# Fitting a Nanobody to a Bacterial Cysteine Methyltransferase

## The starting design and how it sat

The target was a cysteine methyltransferase from bacteria, and the sequence shown may be one domain of it. The binder was a nanobody, a single antibody domain that reaches its target mainly through three loops, CDR1 to CDR3. Every complex here was modelled, and every verdict on binding was read from those models; nothing was measured at the bench. Residues are numbered sequentially along each chain, not by an antibody scheme.

Target sequence: MEDPREAVRAVAATIRPGQVMTYGEIAVETGLHPRQVGRHVAALEDIPWWRIVRADGTPATCHGGTAPSLLAQEHVPFRGRRVDLRALASTPDPGRSPGGTA

Starting nanobody: QVKLEESGGGLVQAGGSLRLSCAASGSTISTFTVGWFRQAPGKEREFVADIQRIKGYTYYADSVKGRFTIYRDNYKNTVYLQMNSLKPEDTAVYYCNAYNIRRLKHYWGQGTQVTVSS

A model of the two together, with the target as the first chain:
Amino acid sequence: MEDPREAVRAVAATIRPGQVMTYGEIAVETGLHPRQVGRHVAALEDIPWWRIVRADGTPATCHGGTAPSLLAQEHVPFRGRRVDLRALASTPDPGRSPGGTA
Amino acid sequence: QVKLEESGGGLVQAGGSLRLSCAASGSTISTFTVGWFRQAPGKEREFVADIQRIKGYTYYADSVKGRFTIYRDNYKNTVYLQMNSLKPEDTAVYYCNAYNIRRLKHYWGQGTQVTVSS
């Protein structure tokens, strides 16, 4: 049977330098309630906790507020004090789908 | 539960290209984080590239950045590895790995041989 905390650890391990995920995205991936993800993330010491942000891009405030500095070192784009989630989602798209208009 | 079948390997001259395929059956490939690993004779299996399930993030080993591209085709239930500018050191058996995070379980294909001659 899967371990909820280990599932959170496993998702967090897939977030590479320069990438982020929201707590909500981790909740979807793990099948946990959103309130549980935050608790598990806070309890895990060996994960890239600074790459996990709120839905509006707000970085974690734990560890003396060092998440913004760590994200900046990984070239994560910011808009003000928040991660620019839209800029990160701007992956090259091969174009519009011809069938999308039917 | 998911079965993975790699194909597309073969013999190619240095500077050439190959496209590897990892076809899934028994489950939808987009439910997994999928990656490619390779193992040369006498060496440890090493990471090549992966594509993350939920965000679609891609990540590459330094040795292949700019030459290899991983992508997913949902209609064909297949993940591809486009390999360009191939070098003799790319010679290896290439394995597909599908990772189900909720079950904490990895699924492996049988491997496909890539041989790059100089």

In the starting model, CDR2 did most of the work. Its Asp50 formed a salt bridge with target Arg16, and Tyr59 lay against the same arginine. Gln52 hydrogen-bonded to target Thr14. Arg53 and Lys55 paired with two acidic helix residues of the target, Glu29 and Glu25, while Ile54 sat between them against Glu25, Val28 and Glu29. Tyr57 covered target Gln19 and Val20, and its side chain hydrogen-bonded to the backbone of Val20.

CDR3 added a second patch. Ile101 touched target Val11, Arg102 reached the backbone of Val28 and Glu29, and Leu104 rested on Glu6. Each step below changed the working design, meaning the best version so far, and the result was compared with it.

## CDR2 along the acidic helix

The first step was Ile54Phe, in the middle of CDR2. Ile54 filled the space beside target Glu25, Val28 and Glu29. The mutation was predicted to be damaging, and the working design stayed as it was. The model gave no dependable placement for Phe54; a bulky aromatic ring may suit this spot less well than a compact aliphatic chain.

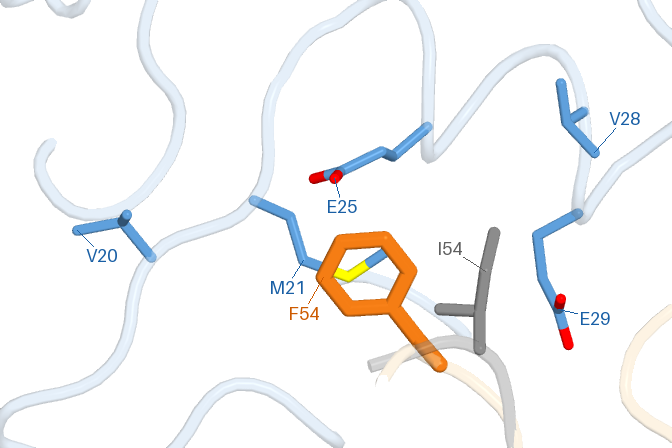
Ile54Phe laid onto the earlier pose, with the old side chain in gray, the new one in orange and target residues including Glu25, Val28 and Glu29 in blue. Throughout, dashed lines are the polar contacts of just the one model drawn; the text goes by what most predictions agree on, which may be fewer bonds.

The next step paired Gln52Ser in CDR2 with Ile101Phe in CDR3. Gln52 hydrogen-bonded to target Thr14, and Ile101 rested on Val11. The double mutant underperformed the working design in silico and was set aside. Neither new residue was placed reliably. Serine is shorter than glutamine and phenylalanine larger than isoleucine, so either change in size could have contributed.

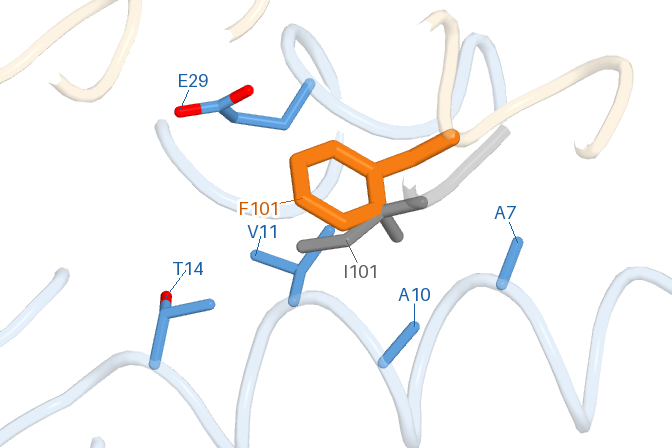
Ile101Phe near target Ala7, Ala10, Val11 and Thr14.

Three CDR2 mutations followed together: Gln52Leu, Ile54Leu and Thr58Ala. Gln52 still held Thr14, Ile54 still lined the acidic helix, and Thr58 made only slight contact with target Gln19. The combination was expected to be a weaker binder, so the working design was kept. The model was unsure of all three new side chains. One plausible factor is that leucine at 52 cannot form a side-chain hydrogen bond, but the three changes were not separated.

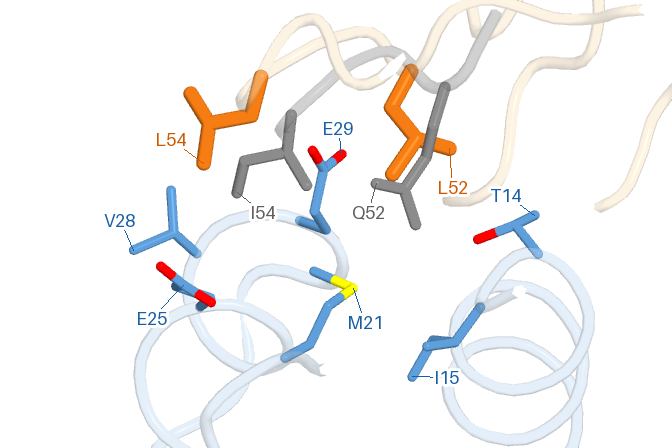
Gln52Leu and Ile54Leu beside target Thr14, Met21, Glu25 and Glu29.

Gln52Leu was then combined with Arg53Thr. Here the residues at stake were the partner of Thr14 and the arginine that both touched target Glu29 and formed a salt bridge with it. In silico, this pair too fell short of the working design, which remained unchanged. No trustworthy contacts could be read for Leu52 or Thr53. Threonine carries no charge to offer Glu29, which may have mattered alongside the change at 52.

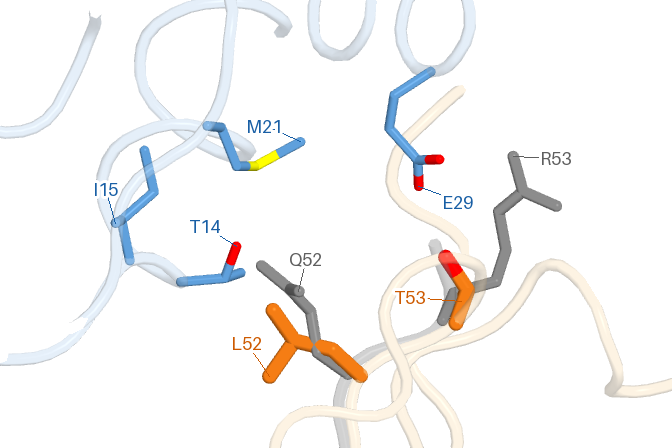
Gln52Leu and Arg53Thr laid onto the earlier pose, near target Thr14, Met21 and Glu29.

## The CDR3 patch

In CDR3, Arg102Lys was joined by Leu104Tyr. The side chain of Arg102 hydrogen-bonded to the backbone of target Val28 and Glu29 and lay against Thr30, while Leu104 touched Glu6. Together the mutations were expected to hurt binding, and they were not carried forward. Neither new residue had a dependable placement, so the contacts do not show which change was responsible.

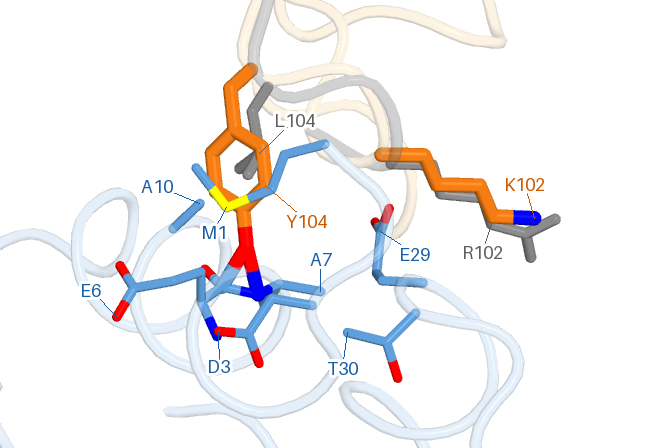
Arg102Lys and Leu104Tyr near target Glu6, Ala7, Glu29 and Thr30.

## The CDR2 edge over Arg16, and its basic side chains

Tyr59Trp changed one aromatic residue for another at the edge of CDR2, where Tyr59 lay against target Arg16. The mutation was predicted to be strongly advantageous, and Trp59 entered the working design. It covered Pro17 as well as Arg16, and in CDR3 Ile101 gained contact with Ala10. Tryptophan's larger aromatic surface probably accounts for the wider coverage.

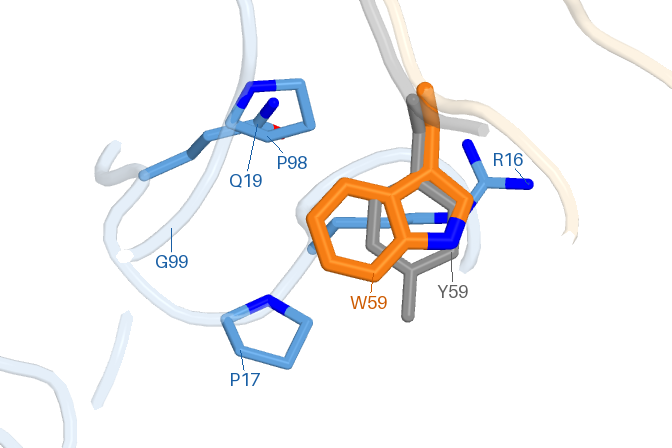
Tyr59Trp over target Arg16 and Pro17, with Gln19 nearby.

Gln52Asn and Lys55Arg came next. Gln52 hydrogen-bonded to target Thr14; Lys55 touched Met21 and Glu25 and formed a salt bridge with Glu25. The pair outperformed the working design in silico and replaced it. Asn52 kept the bond to Thr14. Arg55 kept the salt bridge, gave up Met21, and added a side-chain hydrogen bond to the backbone of target Leu85. The binder also shifted, bringing Ile54 onto Met21 and Glu25 but taking Ile101 off Ala7. Arginine can form more hydrogen bonds than lysine, which may have helped, though this step did not isolate it.

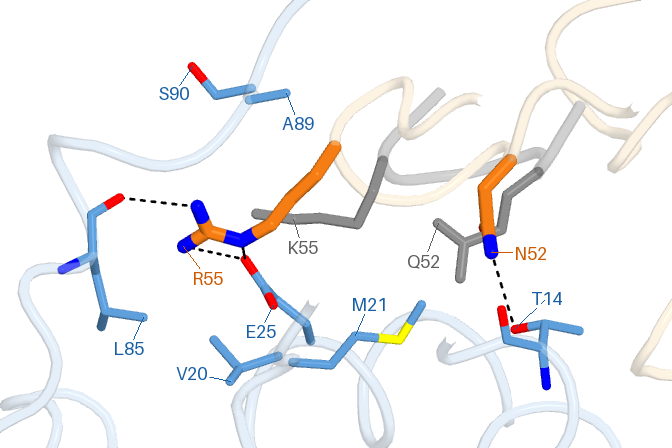
Lys55Arg and Gln52Asn near target Thr14, Met21, Glu25 and Leu85.

## The outer end of CDR3

Leu104Gly acted on the CDR3 residue that rested on target Glu6. The variant was predicted to be a weaker binder, and Leu104 was retained. Gly104 made no lasting contact with the target, and Arg53 in CDR2 no longer lay against Glu29. Glycine has no side chain with which to replace leucine's contact, a likely part of the loss.

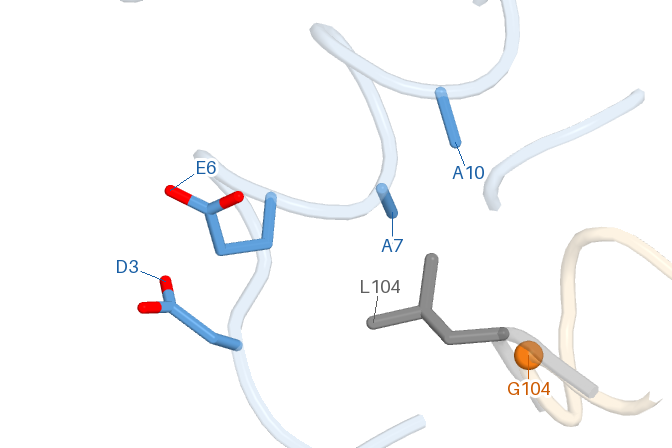
Leu104Gly near target Glu6, Ala7 and Ala10.

## The CDR2 tyrosine and its charged neighbors

Tyr57Leu tested the tyrosine that covered target Gln19, Val20 and Ala89 and hydrogen-bonded to the backbone of Val20. It was predicted to be severely damaging, and Tyr57 stayed. Leu57 could not be placed with confidence. Leucine is greasy but has no hydroxyl, so it cannot make tyrosine's side-chain hydrogen bond.

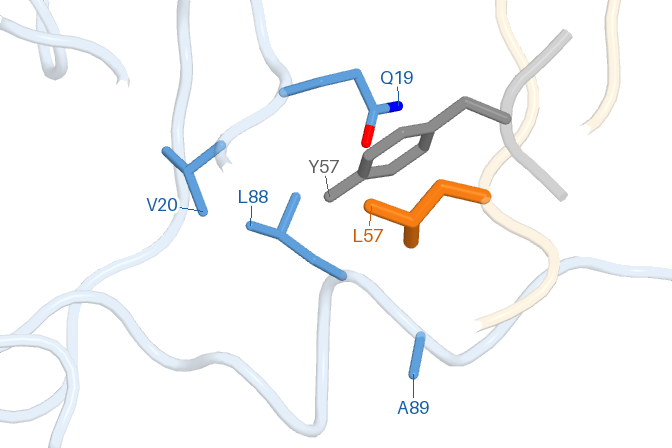
Tyr57Leu near target Gln19, Val20, Leu88 and Ala89.

Arg55Tyr and Trp59Lys were then made together. Arg55 held target Glu25 and the backbone of Leu85, while Trp59 covered Arg16 and Pro17. The double mutant was expected to bind far more weakly, and the working design did not change. The positions of both new side chains were uncertain. The swap removed a positive charge facing Glu25 and put one near Arg16, a poor electrostatic exchange on both counts.

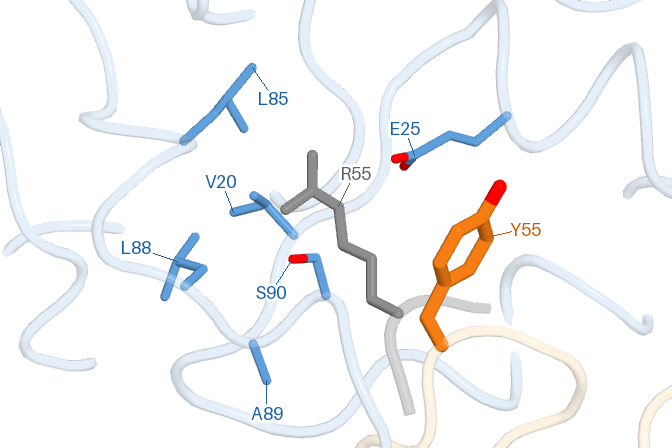
Arg55Tyr laid onto the earlier pose, near target Glu25, Leu85 and Ala89.

Another pair was Ile51Arg with Arg53Lys. Ile51 had no lasting contact with the target, whereas Arg53 touched Glu29 and formed a salt bridge with it. In silico the pair outperformed the working design and was carried forward. Arg51 formed a salt bridge with target Asp93, and Lys53 preserved both interactions with Glu29. The added charge pair may have contributed, but the two mutations were not tested apart.

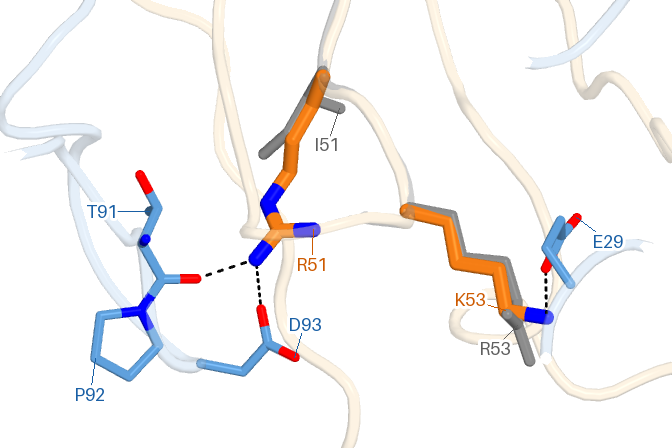
Ile51Arg and Arg53Lys near target Glu29, Pro92 and Asp93.

## Where the three loops meet

One step touched all three loops: Thr33Asn in CDR1, Arg51Ile in CDR2 and Arg102Thr in CDR3. Thr33 had no lasting contact, Arg51 paired with target Asp93, and Arg102 touched Met1 and Thr30 while bonding to the backbone of Val28 and Glu29. The trio was predicted to be advantageous and became the working design. Ile51, the starting residue, again had no steady partner. Asn33 grazed Thr14, and Thr102 lay against Glu29 and Thr30. The binder shifted, Ile101 gained Thr14, and Leu104 lost Glu6. With a salt bridge and hydrogen bonds gone, the contacts do not clearly explain the gain.

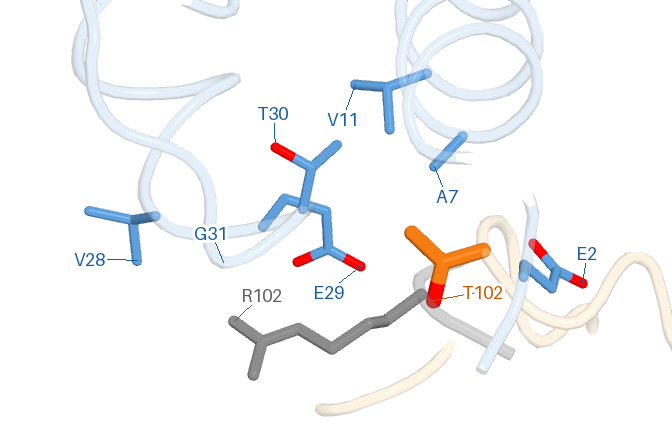
Arg102Thr near target Val28, Glu29 and Thr30.

## CDR2 between Arg16 and Glu25

Arg55Lys was made alone in this new setting. Arg55 touched target Glu25, formed a salt bridge with it, and hydrogen-bonded to the backbone of Leu85. The mutation was predicted to be highly damaging, and Arg55 was kept. Lys55 retained the contact and salt bridge with Glu25 but lost the bond to Leu85, and the binder shifted. Positive charge alone therefore seems not to be enough here; arginine's extra hydrogen-bonding capacity probably matters.

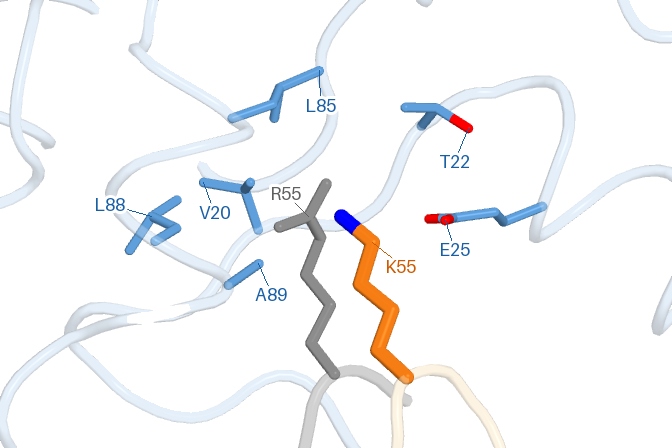
Arg55Lys near target Glu25, Leu85 and Ala89.

Lys53Tyr and Tyr57Lys followed as a pair. Lys53 was salt-bridged to target Glu29, and Tyr57 covered Gln19 and Val20 while bonding to the latter's backbone. The pair underperformed by a wide margin in silico and was rejected. The model settled on no clear position for either residue. Tyrosine at 53 lacks the charge that faced Glu29, and this may be part of the cause.

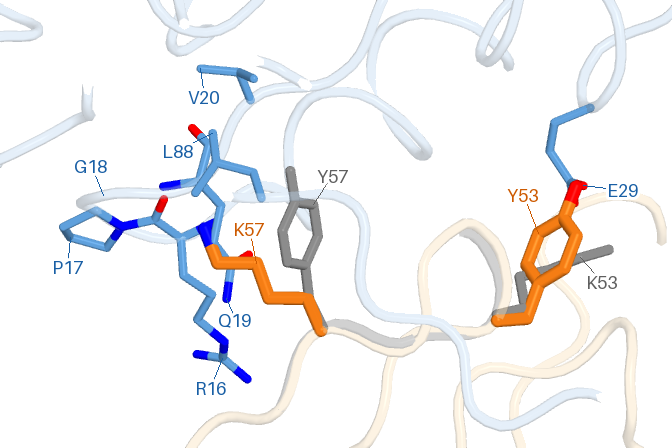
Tyr57Lys and Lys53Tyr laid onto the earlier pose, near target Gln19, Val20 and Glu29.

A triple mutant combined Asp50Gly, Arg55Asn and Tyr57Asp. Asp50 formed a salt bridge with target Arg16, Arg55 held Glu25 and the Leu85 backbone, and Tyr57 covered Gln19 and Val20. It was expected to be a much weaker binder, leaving the working design in place. None of the replacements was reliably positioned. Removing the charged side chains from two salt bridges plausibly hurt, though the share of each mutation is unknown.

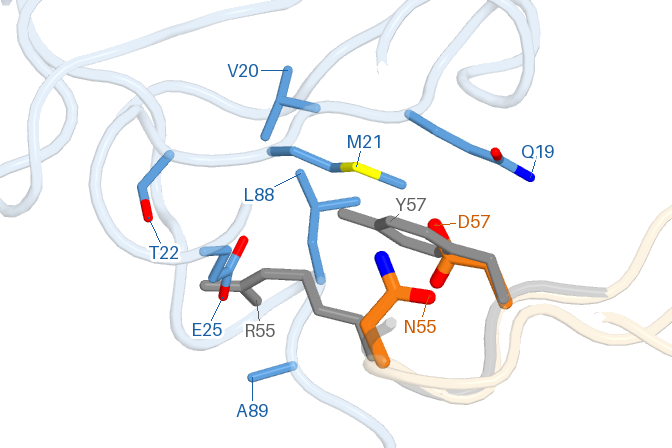
Arg55Asn and Tyr57Asp laid onto the earlier pose, near target Gln19, Val20 and Glu25.

Thr58Val changed a residue whose backbone hydrogen-bonded to target Gln19. The mutation was predicted to be tolerated, with essentially no change; the working design kept Thr58. Val58 made the same backbone bond. Because that contact does not depend on the side chain, a swap between two side chains of similar size could well be neutral.

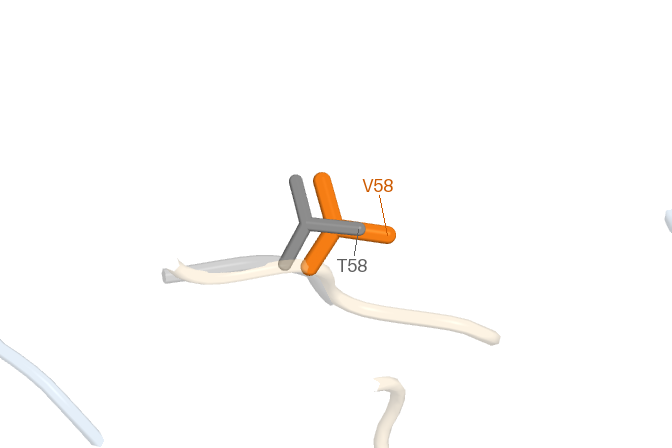
Thr58Val, with no target residue close enough to be drawn.

Arg55Thr, Tyr57Trp and Arg103Tyr were tried together, the last in CDR3. Arg55 and Tyr57 had the target contacts already described, while Arg103 had none that lasted. The combination was predicted to be severely damaging and was dropped. No dependable contacts emerged for the new residues. Threonine cannot supply the positive charge that faced Glu25, one possible reason among the three changes.

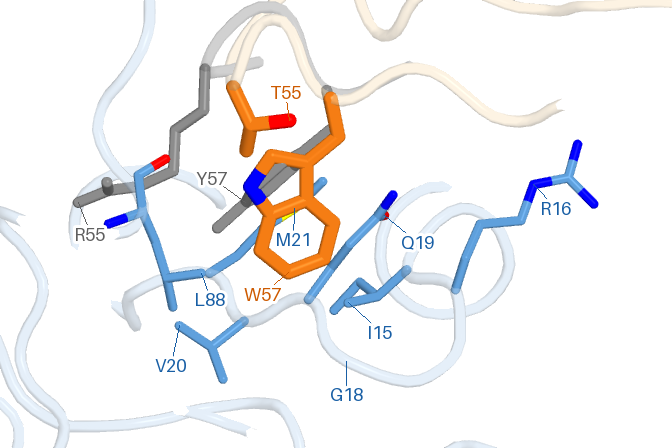
Tyr57Trp and Arg55Thr laid onto the earlier pose, near target Gln19, Val20 and Met21.

Trp59Ser returned to the residue covering target Arg16 and Pro17. This mutation was expected to hurt binding, so Trp59 remained. Ser59 still touched Arg16 and gained a hydrogen bond to Gln19, but it lost Pro17. Tyr57 gained Leu88, while the backbone bond from Thr58 to Gln19 disappeared. Serine's small side chain offers far less surface than tryptophan's, which probably outweighed the new polar contact.

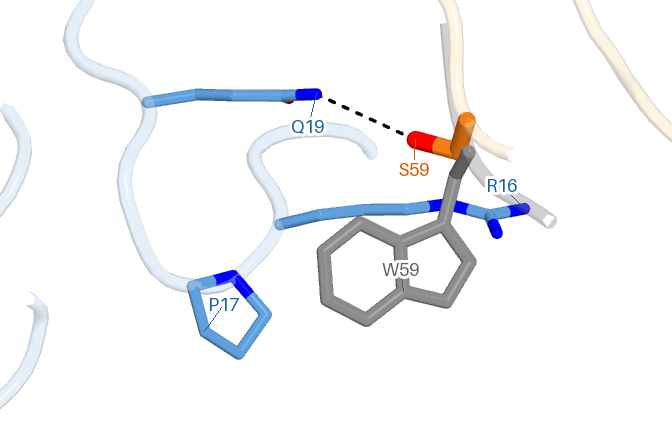
Trp59Ser near target Arg16, Pro17 and Gln19.

## CDR3 beside Glu29 and Thr30

Thr102Tyr placed an aromatic residue where Thr102 touched target Glu29 and Thr30. It was predicted to be strongly damaging, and Thr102 was kept. Tyr102 touched Met1 and Thr30 instead, and the binder shifted. Tyr57 gained Met21, but Ile101 lost both Ala10 and Thr14. The larger side chain may have disturbed the neighboring isoleucine's fit.

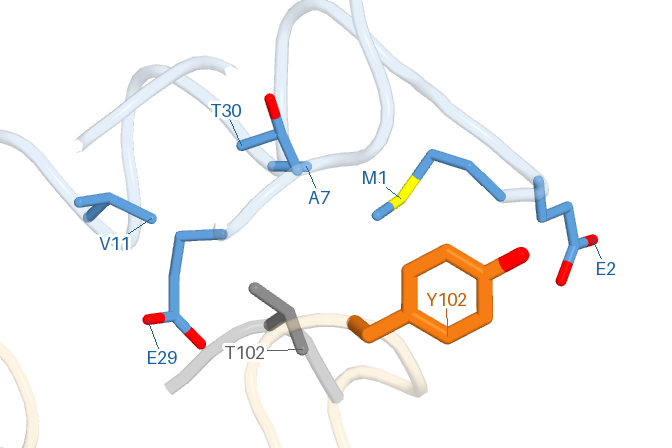
Thr102Tyr near target Met1, Glu29 and Thr30.

The best design overall was the one that had entered this last step. It differed from the start by Thr33Asn, Gln52Asn, Arg53Lys, Lys55Arg, Tyr59Trp and Arg102Thr, and was predicted to be a much stronger binder than the starting nanobody.

Best design: QVKLEESGGGLVQAGGSLRLSCAASGSTISTFNVGWFRQAPGKEREFVADINKIRGYTWYADSVKGRFTIYRDNYKNTVYLQMNSLKPEDTAVYYCNAYNITRLKHYWGQGTQVTVSS

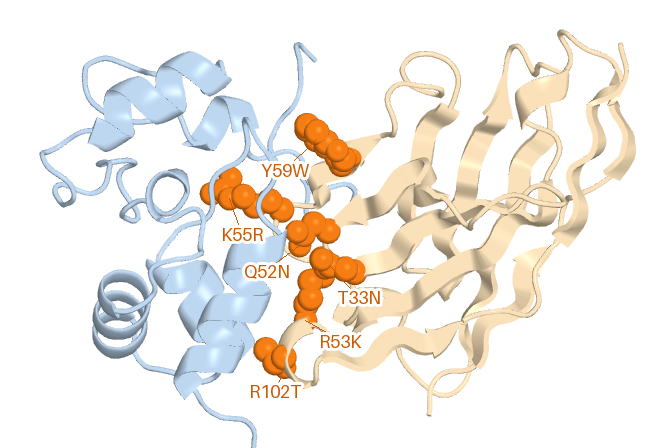
The whole complex, with the target in pale blue, the binder in pale orange and the side chains that differ from the start as orange spheres.

## What this target wants from a binder

The predictions favored a CDR2 that matched the target's charges and covered its loop. The clearest lessons came from single mutations. Position 55 favored arginine, which joined Glu25 to the Leu85 backbone; lysine kept only the first link. Position 59 favored the broad aromatic surface of tryptophan over Arg16 and Pro17, ahead of tyrosine or serine. Position 57 favored tyrosine, able to cover Gln19 and Val20 and bond to backbone; leucine fared badly, and other replacements failed only in company. Position 54 favored isoleucine over phenylalanine.

Other preferences are less certain because mutations came together. A basic residue at 53 suited Glu29, and either arginine or lysine could serve. Asparagine or glutamine at 52 could bond to Thr14. Asp50 matched Arg16, and its only replacement was tested within a failed triple. Position 58 had more freedom, since valine preserved its backbone contact.

In CDR3, the models favored isoleucine at 101 against Ala10, Val11 and Thr14, though its one replacement came with another change. Threonine suited 102 in the best design, where tyrosine was costly. Leucine at 104 was better than glycine in an earlier setting, but its contact with Glu6 later vanished, so its role remains unclear. The main things to avoid were losing positive charge opposite Glu25 and Glu29, shrinking the aromatic cover over Arg16 and Pro17, and crowding the small CDR3 contacts with bulky rings.